Nanobody variants against a RecJ OB domain-containing protein

The target is a RecJ OB domain-containing protein from unclassified Candidatus Omnitrophota.

Target sequence: MEITDFLLSDYASVDNNGKFTLVGAGFTEIAAKQLPFVHPIMYIFIRLGVTQQDIGQNRLEFLIIGEKGQIFRAEMNVTVKGHSQRLKYIPITSQILNLKFNYPGEYDIELRINGKIHKCQTLSIKQILNKKT

Starting nanobody, numbered sequentially along the chain: QVQLVESGGGLVQAGGSLRLSCAASGYTSGIGRTGWFRQAPGKEREGVAAMIHRTGGTLYADSVKGRFTISRDKGKNTVYLQMDSLKPEDTATYYCAALVRIEGGNKEIHWGQGTQVTVSS

All structures and binding outcomes here are predictions from modeled interfaces, not measurements.

Variant 1. The change is L to W at position 59 of the binder, in CDR2, where the leucine only grazes the target's I65 and G69. Computed binding goes down sharply, and the parent sequence stays as it is. The model no longer finds a reliable placement for the nanobody, so there are no new contacts to read. The large, rigid indole ring may need more room than this spot offers.

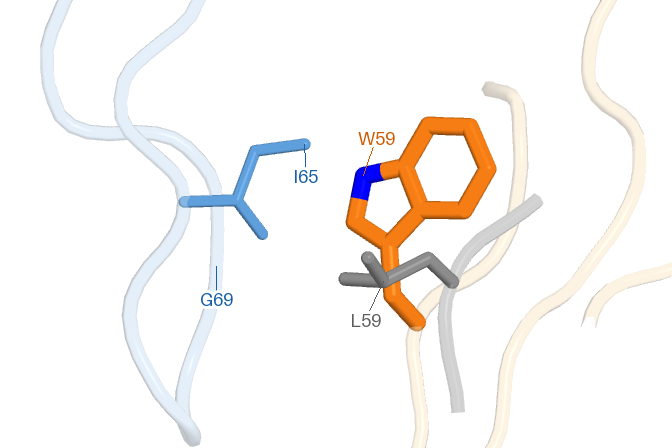
The change from L to W at binder position 59 beside target I65 and G69, with the old side chain in gray, the new one in orange and target residues in blue. The close-ups each come from a single predicted structure, whose polar contacts are dashed; the text goes by what most predictions agree on, which may be fewer bonds.

Variant 2. In CDR3, the binder goes from N to F at position 106. The asparagine makes faint contact with the target's C120 and Q121. Computed binding holds about level, and the change is not kept. The phenylalanine rests against target K119 and Q121. These are polar, flexible side chains, and covering them with a ring probably gains little.

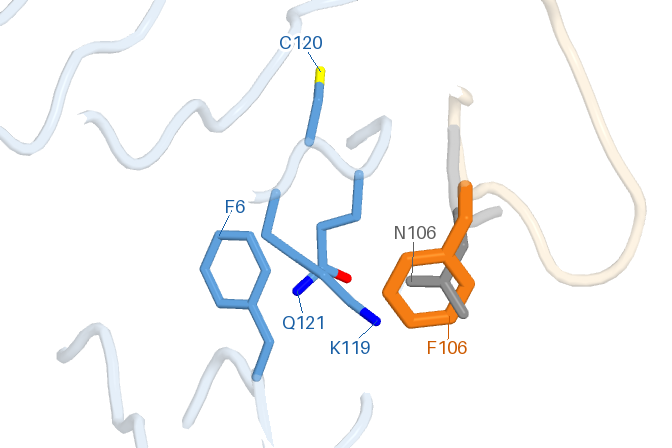
N to F at binder position 106, shown with target F6, K119, C120 and Q121.

Variant 3. This variant changes I to V at position 52, a CDR2 residue that lies against the target's E67. There is little difference in computed binding, so the parent sequence keeps its isoleucine. Valine still reaches E67, and the binder's R33 picks up contact with target I65. The methyl group that valine lacks seems dispensable, as the shorter aliphatic side chain covers the same partner.

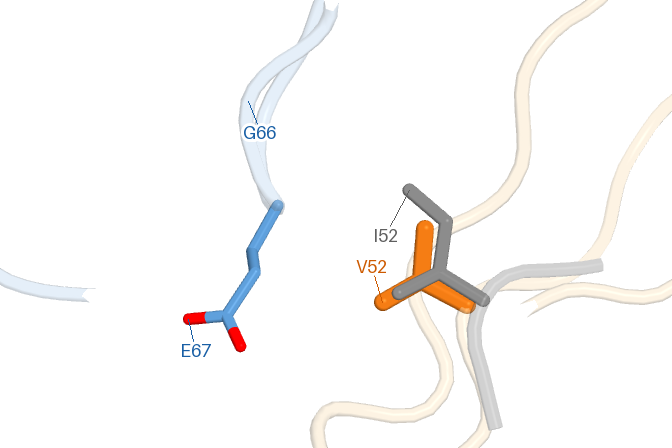
I to V at binder position 52, shown with target G66 and E67.

Variant 4. The change is L to Q at position 99 in CDR3, where the binder's leucine sits against C120 in a target strand. Computed binding goes down steeply and the change is dropped. No dependable model of the complex emerges. Glutamine is similar in size to leucine but ends in a polar amide, which is costly to bury without hydrogen-bond partners, so it likely makes a poor substitute for a snug nonpolar contact.

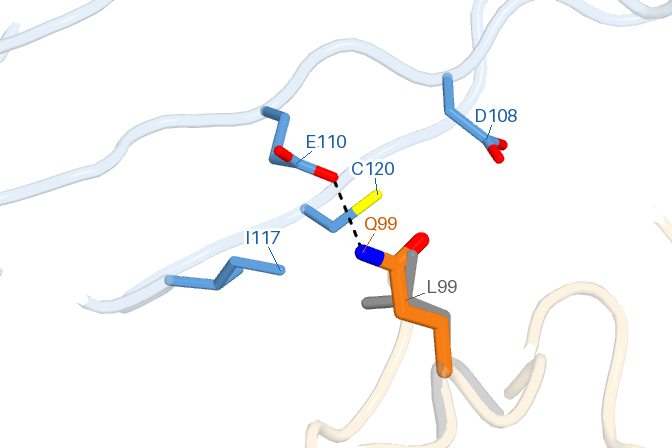
L to Q at binder position 99, shown with target D108, E110, I117 and C120.

Variant 5. Further along CDR3, the binder changes from G to H at position 104. The glycine has no consistent contact with the target. Computed binding is essentially unchanged, and the parent sequence remains. The histidine finds no lasting partner either, which suggests that the loop accepts a side chain here but holds it away from the target.

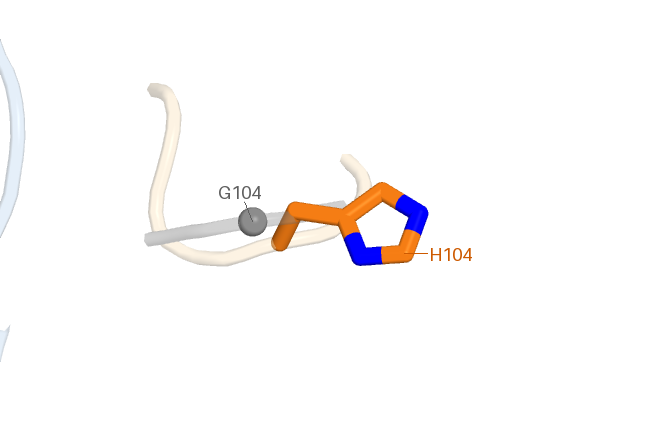
G to H at binder position 104, with no target residue near enough to be drawn.

Variant 6. The change is R to K at position 54 in CDR2. The binder's arginine lies along target E67 and forms a salt bridge with it. Computed binding goes up, and this variant becomes the parent sequence. In this model the lysine has no persistent contact with the target. Elsewhere, binder I109 gains contact with target K119, while binder K107 loses its salt bridge to target E106. Lysine keeps the positive charge on a slimmer side chain, but these contacts do not clearly explain the gain.

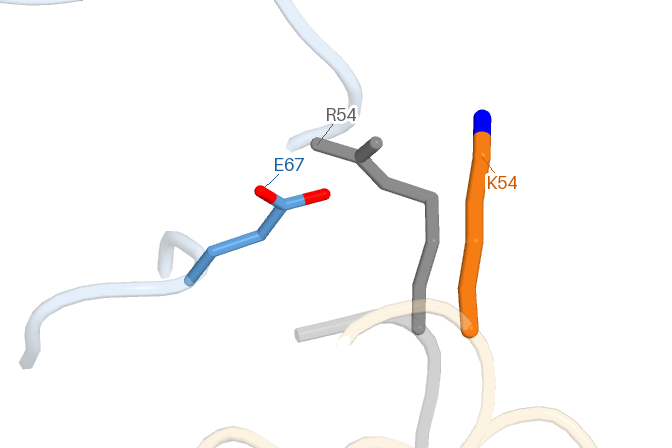
R to K at binder position 54, shown with target E67.

Variant 7. The binder changes from L to F at position 99, replacing the CDR3 leucine that touches target C120. The result is a large drop in computed binding, and leucine stays. The nanobody cannot be placed on the target with any certainty. Phenylalanine is nonpolar like leucine, but larger and flat. Taken with the glutamine result, this suggests that the site cares about shape as well as hydrophobicity.

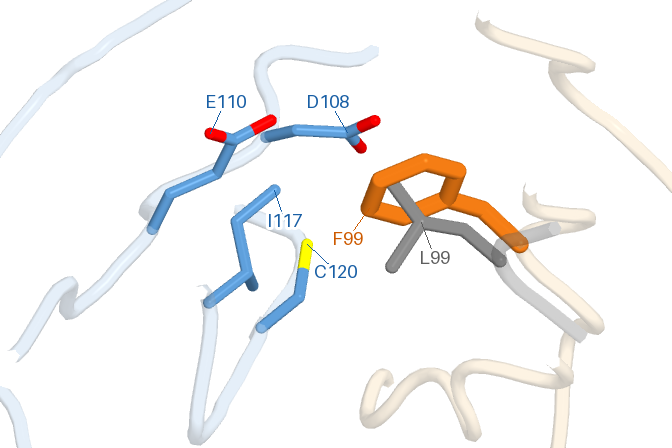
L to F at binder position 99, shown with target D108, E110, I117 and C120.

Variant 8. The change is G to N at position 105 in CDR3. The binder's glycine makes a backbone-to-backbone hydrogen bond with target T122. Computed binding goes up, and N105 joins K54 in the parent sequence. The asparagine keeps that backbone pairing and adds hydrogen bonds to target Q121 and to the backbone of T122, while also resting against target T28 and T122. A short amide can both donate and accept hydrogen bonds, so it probably reinforces the existing attachment to this polar stretch of strand.

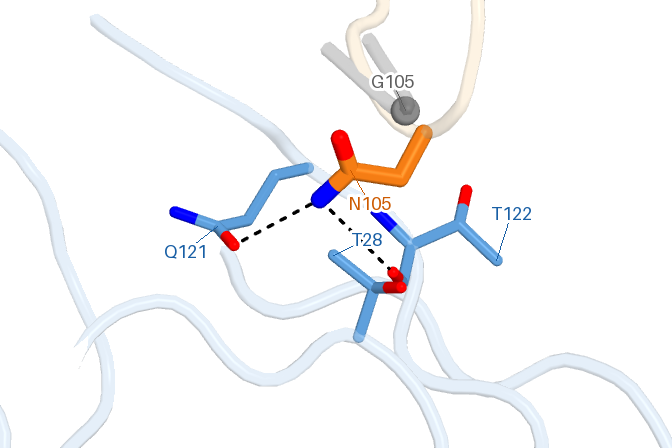
G to N at binder position 105, shown with target T28, Q121 and T122.

Variant 9. This variant changes I to L at position 52, the binder's CDR2 residue next to target E67. Computed binding stays about where it was, and the change is not carried forward. Leucine touches both E67 and K68 of the target, while the binder's L59 loses contact with target I65. The gain and loss may offset each other. As with valine, the exact branching of an aliphatic side chain appears to matter little here.

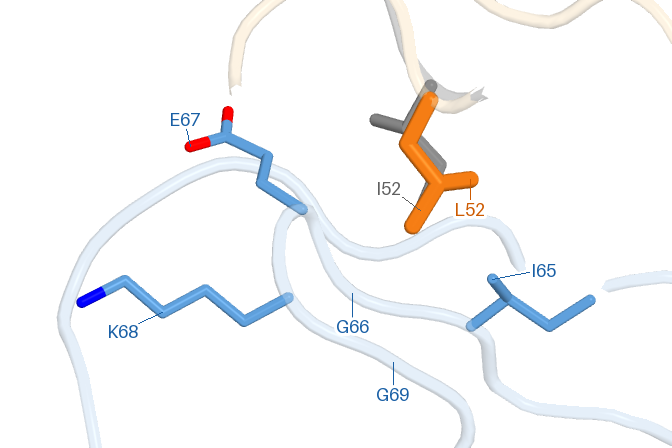
I to L at binder position 52, shown with the target stretch from I65 to G69.

Variant 10. In CDR1, the change is R to Y at position 33. The binder's arginine forms salt bridges with target D108 and E110, and also sits near the like-charged target R112. Computed binding goes down by a wide margin, so the arginine is retained. The model gives no trustworthy arrangement for the two proteins. Tyrosine removes any repulsion from R112, but a neutral ring cannot reproduce the way arginine's broad charged group spans the neighboring carboxylates, and that is probably the greater loss.

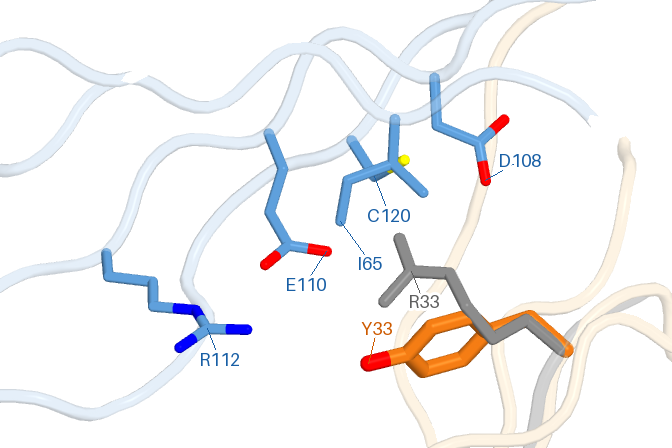
R to Y at binder position 33, with the variant laid onto the parent sequence's pose and shown with target I65, D108, E110, R112 and C120.

Variant 11. The binder changes from L to A at position 99, shortening the side chain that meets target C120. Computed binding goes down heavily, and the parent sequence is unchanged. Alanine makes no steady contact with the target. Other contacts of the parent sequence also disappear: binder K54 with target E67, which the parent's model now shows, binder L59 with target I65, and binder I109 with target K119. Since polar, larger and smaller replacements all fare badly, leucine likely fills a closely fitted space and helps seat the surrounding interface.

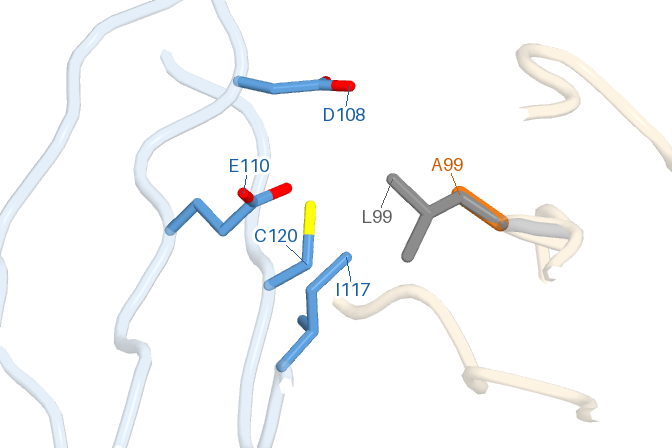
L to A at binder position 99, shown with target D108, E110, I117 and C120.

Variant 12. The change is G to Y at position 57 in CDR2, where the binder's glycine has no regular contact with the target. Computed binding goes up, and the parent sequence now carries Y57 along with K54 and N105. The tyrosine lies against target K68 and G69, while the binder's L59 gives up its contacts with target I65 and G69. A flat ring can cover the exposed backbone of a glycine and the aliphatic part of a lysine, and this new surface plausibly outweighs the light touch that L59 provided.

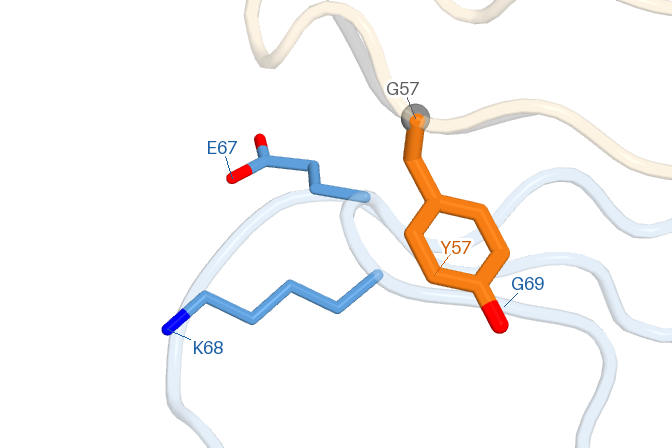
G to Y at binder position 57, shown with target E67, K68 and G69.

Variant 13. Next door in CDR2, the binder changes from G to D at position 56. This glycine also has no steady partner on the target. Computed binding hardly moves, and the glycine stays. The aspartate does not engage the target, so its charge probably faces solvent, where it neither helps nor hinders.

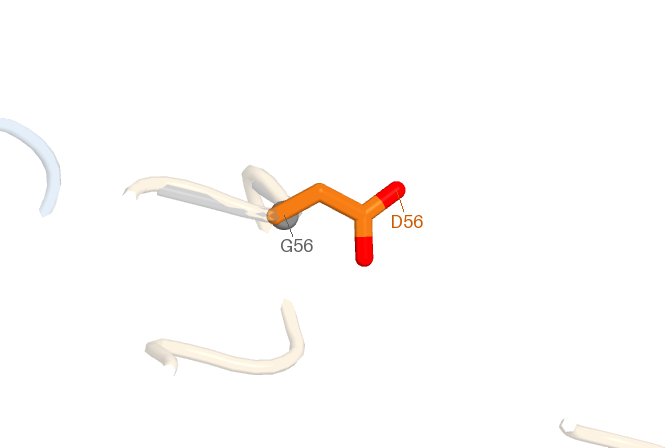
G to D at binder position 56, with no target residue within drawing range.

Variant 14. The change is K to Y at position 107 in CDR3. The binder's lysine lies against target D108 and C120, forms a salt bridge with D108, and pairs its backbone with that of C120. Computed binding goes down markedly, and the change is discarded. Tyrosine keeps the side-chain contacts and the backbone pairing, but the salt bridge becomes a hydrogen bond and the nanobody shifts on the target. The likely causes are the lost positive charge and a stiffer, bulkier side chain, which this variant cannot separate.

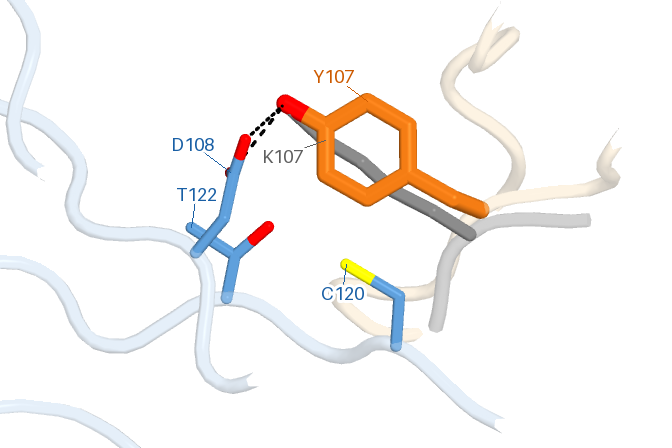
K to Y at binder position 107, shown with target D108, C120 and T122.

Variant 15. In CDR1, the binder changes from G to R at position 30, where the glycine makes no sustained contact with the target. Computed binding remains much the same, and the parent sequence stands. Despite its length, the arginine finds no stable partner. Added positive charge seems to do little when it does not reach one of the target's acidic residues.

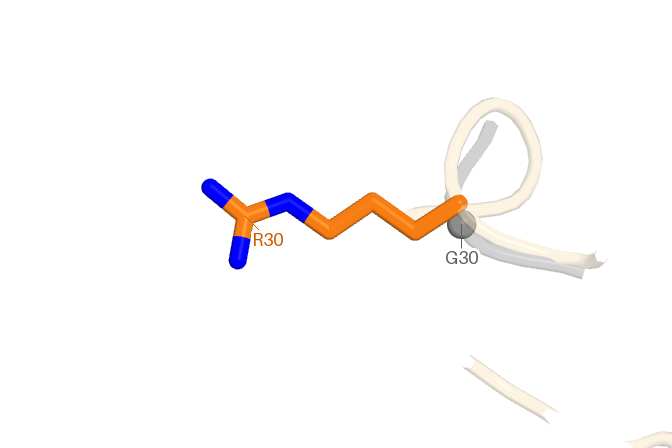
G to R at binder position 30, with no target residue close enough to appear.

Variant 16. This variant changes I to H at position 52, again replacing the binder's isoleucine beside target E67. Computed binding goes down, and isoleucine is kept. Histidine still touches E67 and binder R33 gains contact with target I65, but binder K54 loses its contact with E67. Because valine and leucine are tolerated, the flat, polar ring is the probable cause, perhaps by disturbing how CDR2 settles against this target loop.

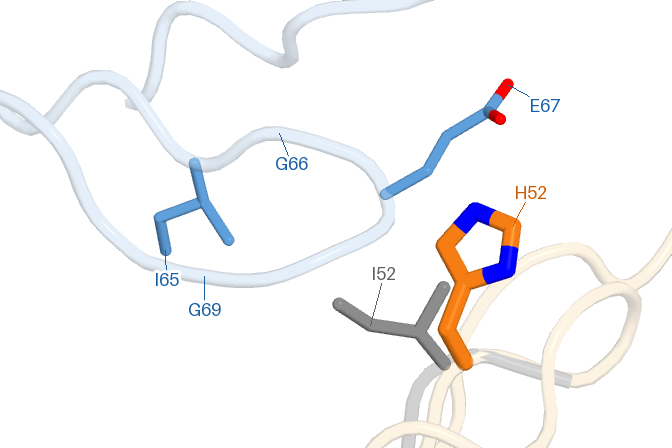
I to H at binder position 52, shown with target I65, G66, E67 and G69.

Variant 17. The change is R to K at position 33, the binder's CDR1 arginine that bridges target D108 and E110 near target R112. Computed binding goes down sharply, and the parent sequence keeps R33. Lysine forms the salt bridge to D108 but not the one to E110. Positive charge alone therefore seems insufficient: as the tyrosine variant also suggests, the site likely depends on the reach and breadth of arginine's guanidinium group.

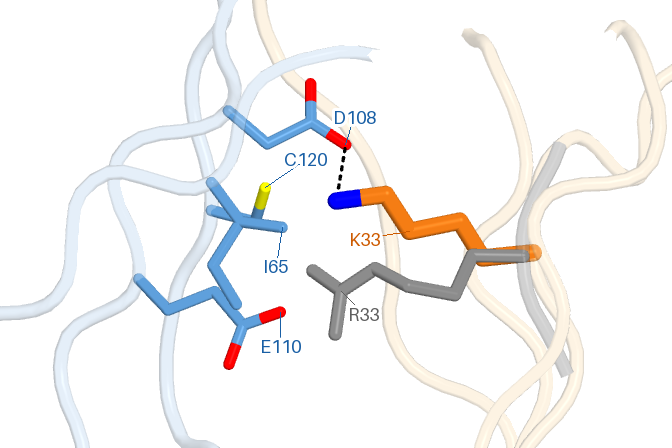
R to K at binder position 33, shown with target I65, D108, E110 and C120.

The best design overall is variant 12, which combines R to K at position 54, G to N at position 105 and G to Y at position 57. Its computed binding is far above that of the starting nanobody, and its interface is modeled with confidence.

Final sequence: QVQLVESGGGLVQAGGSLRLSCAASGYTSGIGRTGWFRQAPGKEREGVAAMIHKTGYTLYADSVKGRFTISRDKGKNTVYLQMDSLKPEDTATYYCAALVRIEGNNKEIHWGQGTQVTVSS

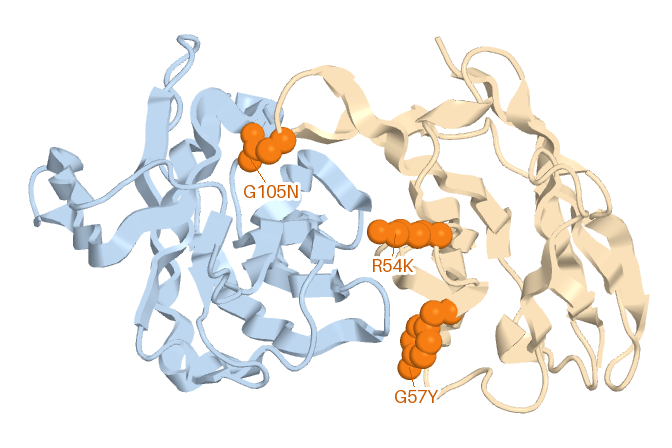
The whole final complex, with the target in pale blue, the binder in pale orange and the side chains that differ from the start as orange spheres.

The predictions favor a binder that meets the target's acidic strand with well-placed positive charges and fits closely against the neighboring C120. That means arginine at binder position 33 to span target D108 and E110, lysine at 107 to pair with D108 while its backbone binds C120, and leucine at 99 against C120. In the final model, binder R101 adds a salt bridge to target E106. Binder F37, R45, I109 and W111 cover the target surface formed by R112, K116, I117 and K119, and binder E44 pairs with target R59, although no variant tests these positions.

Around that core, the predictions favor asparagine at binder position 105 for hydrogen bonds to target Q121 and T122, tyrosine at 57 over target K68 and G69, and an aliphatic side chain at 52 beside target E67. Lysine is preferred to arginine at 54 and forms a salt bridge with E67 in the final model, though the reason for the preference is unclear.

The changes predicted to weaken binding are lysine or tyrosine at binder position 33, tyrosine at 107, a polar, larger or smaller residue in place of leucine at 99, tryptophan at 59 and histidine at 52. The side chains tried at 30, 56 and 104, which do not engage the target, and the ring added at 106 bring no computed benefit.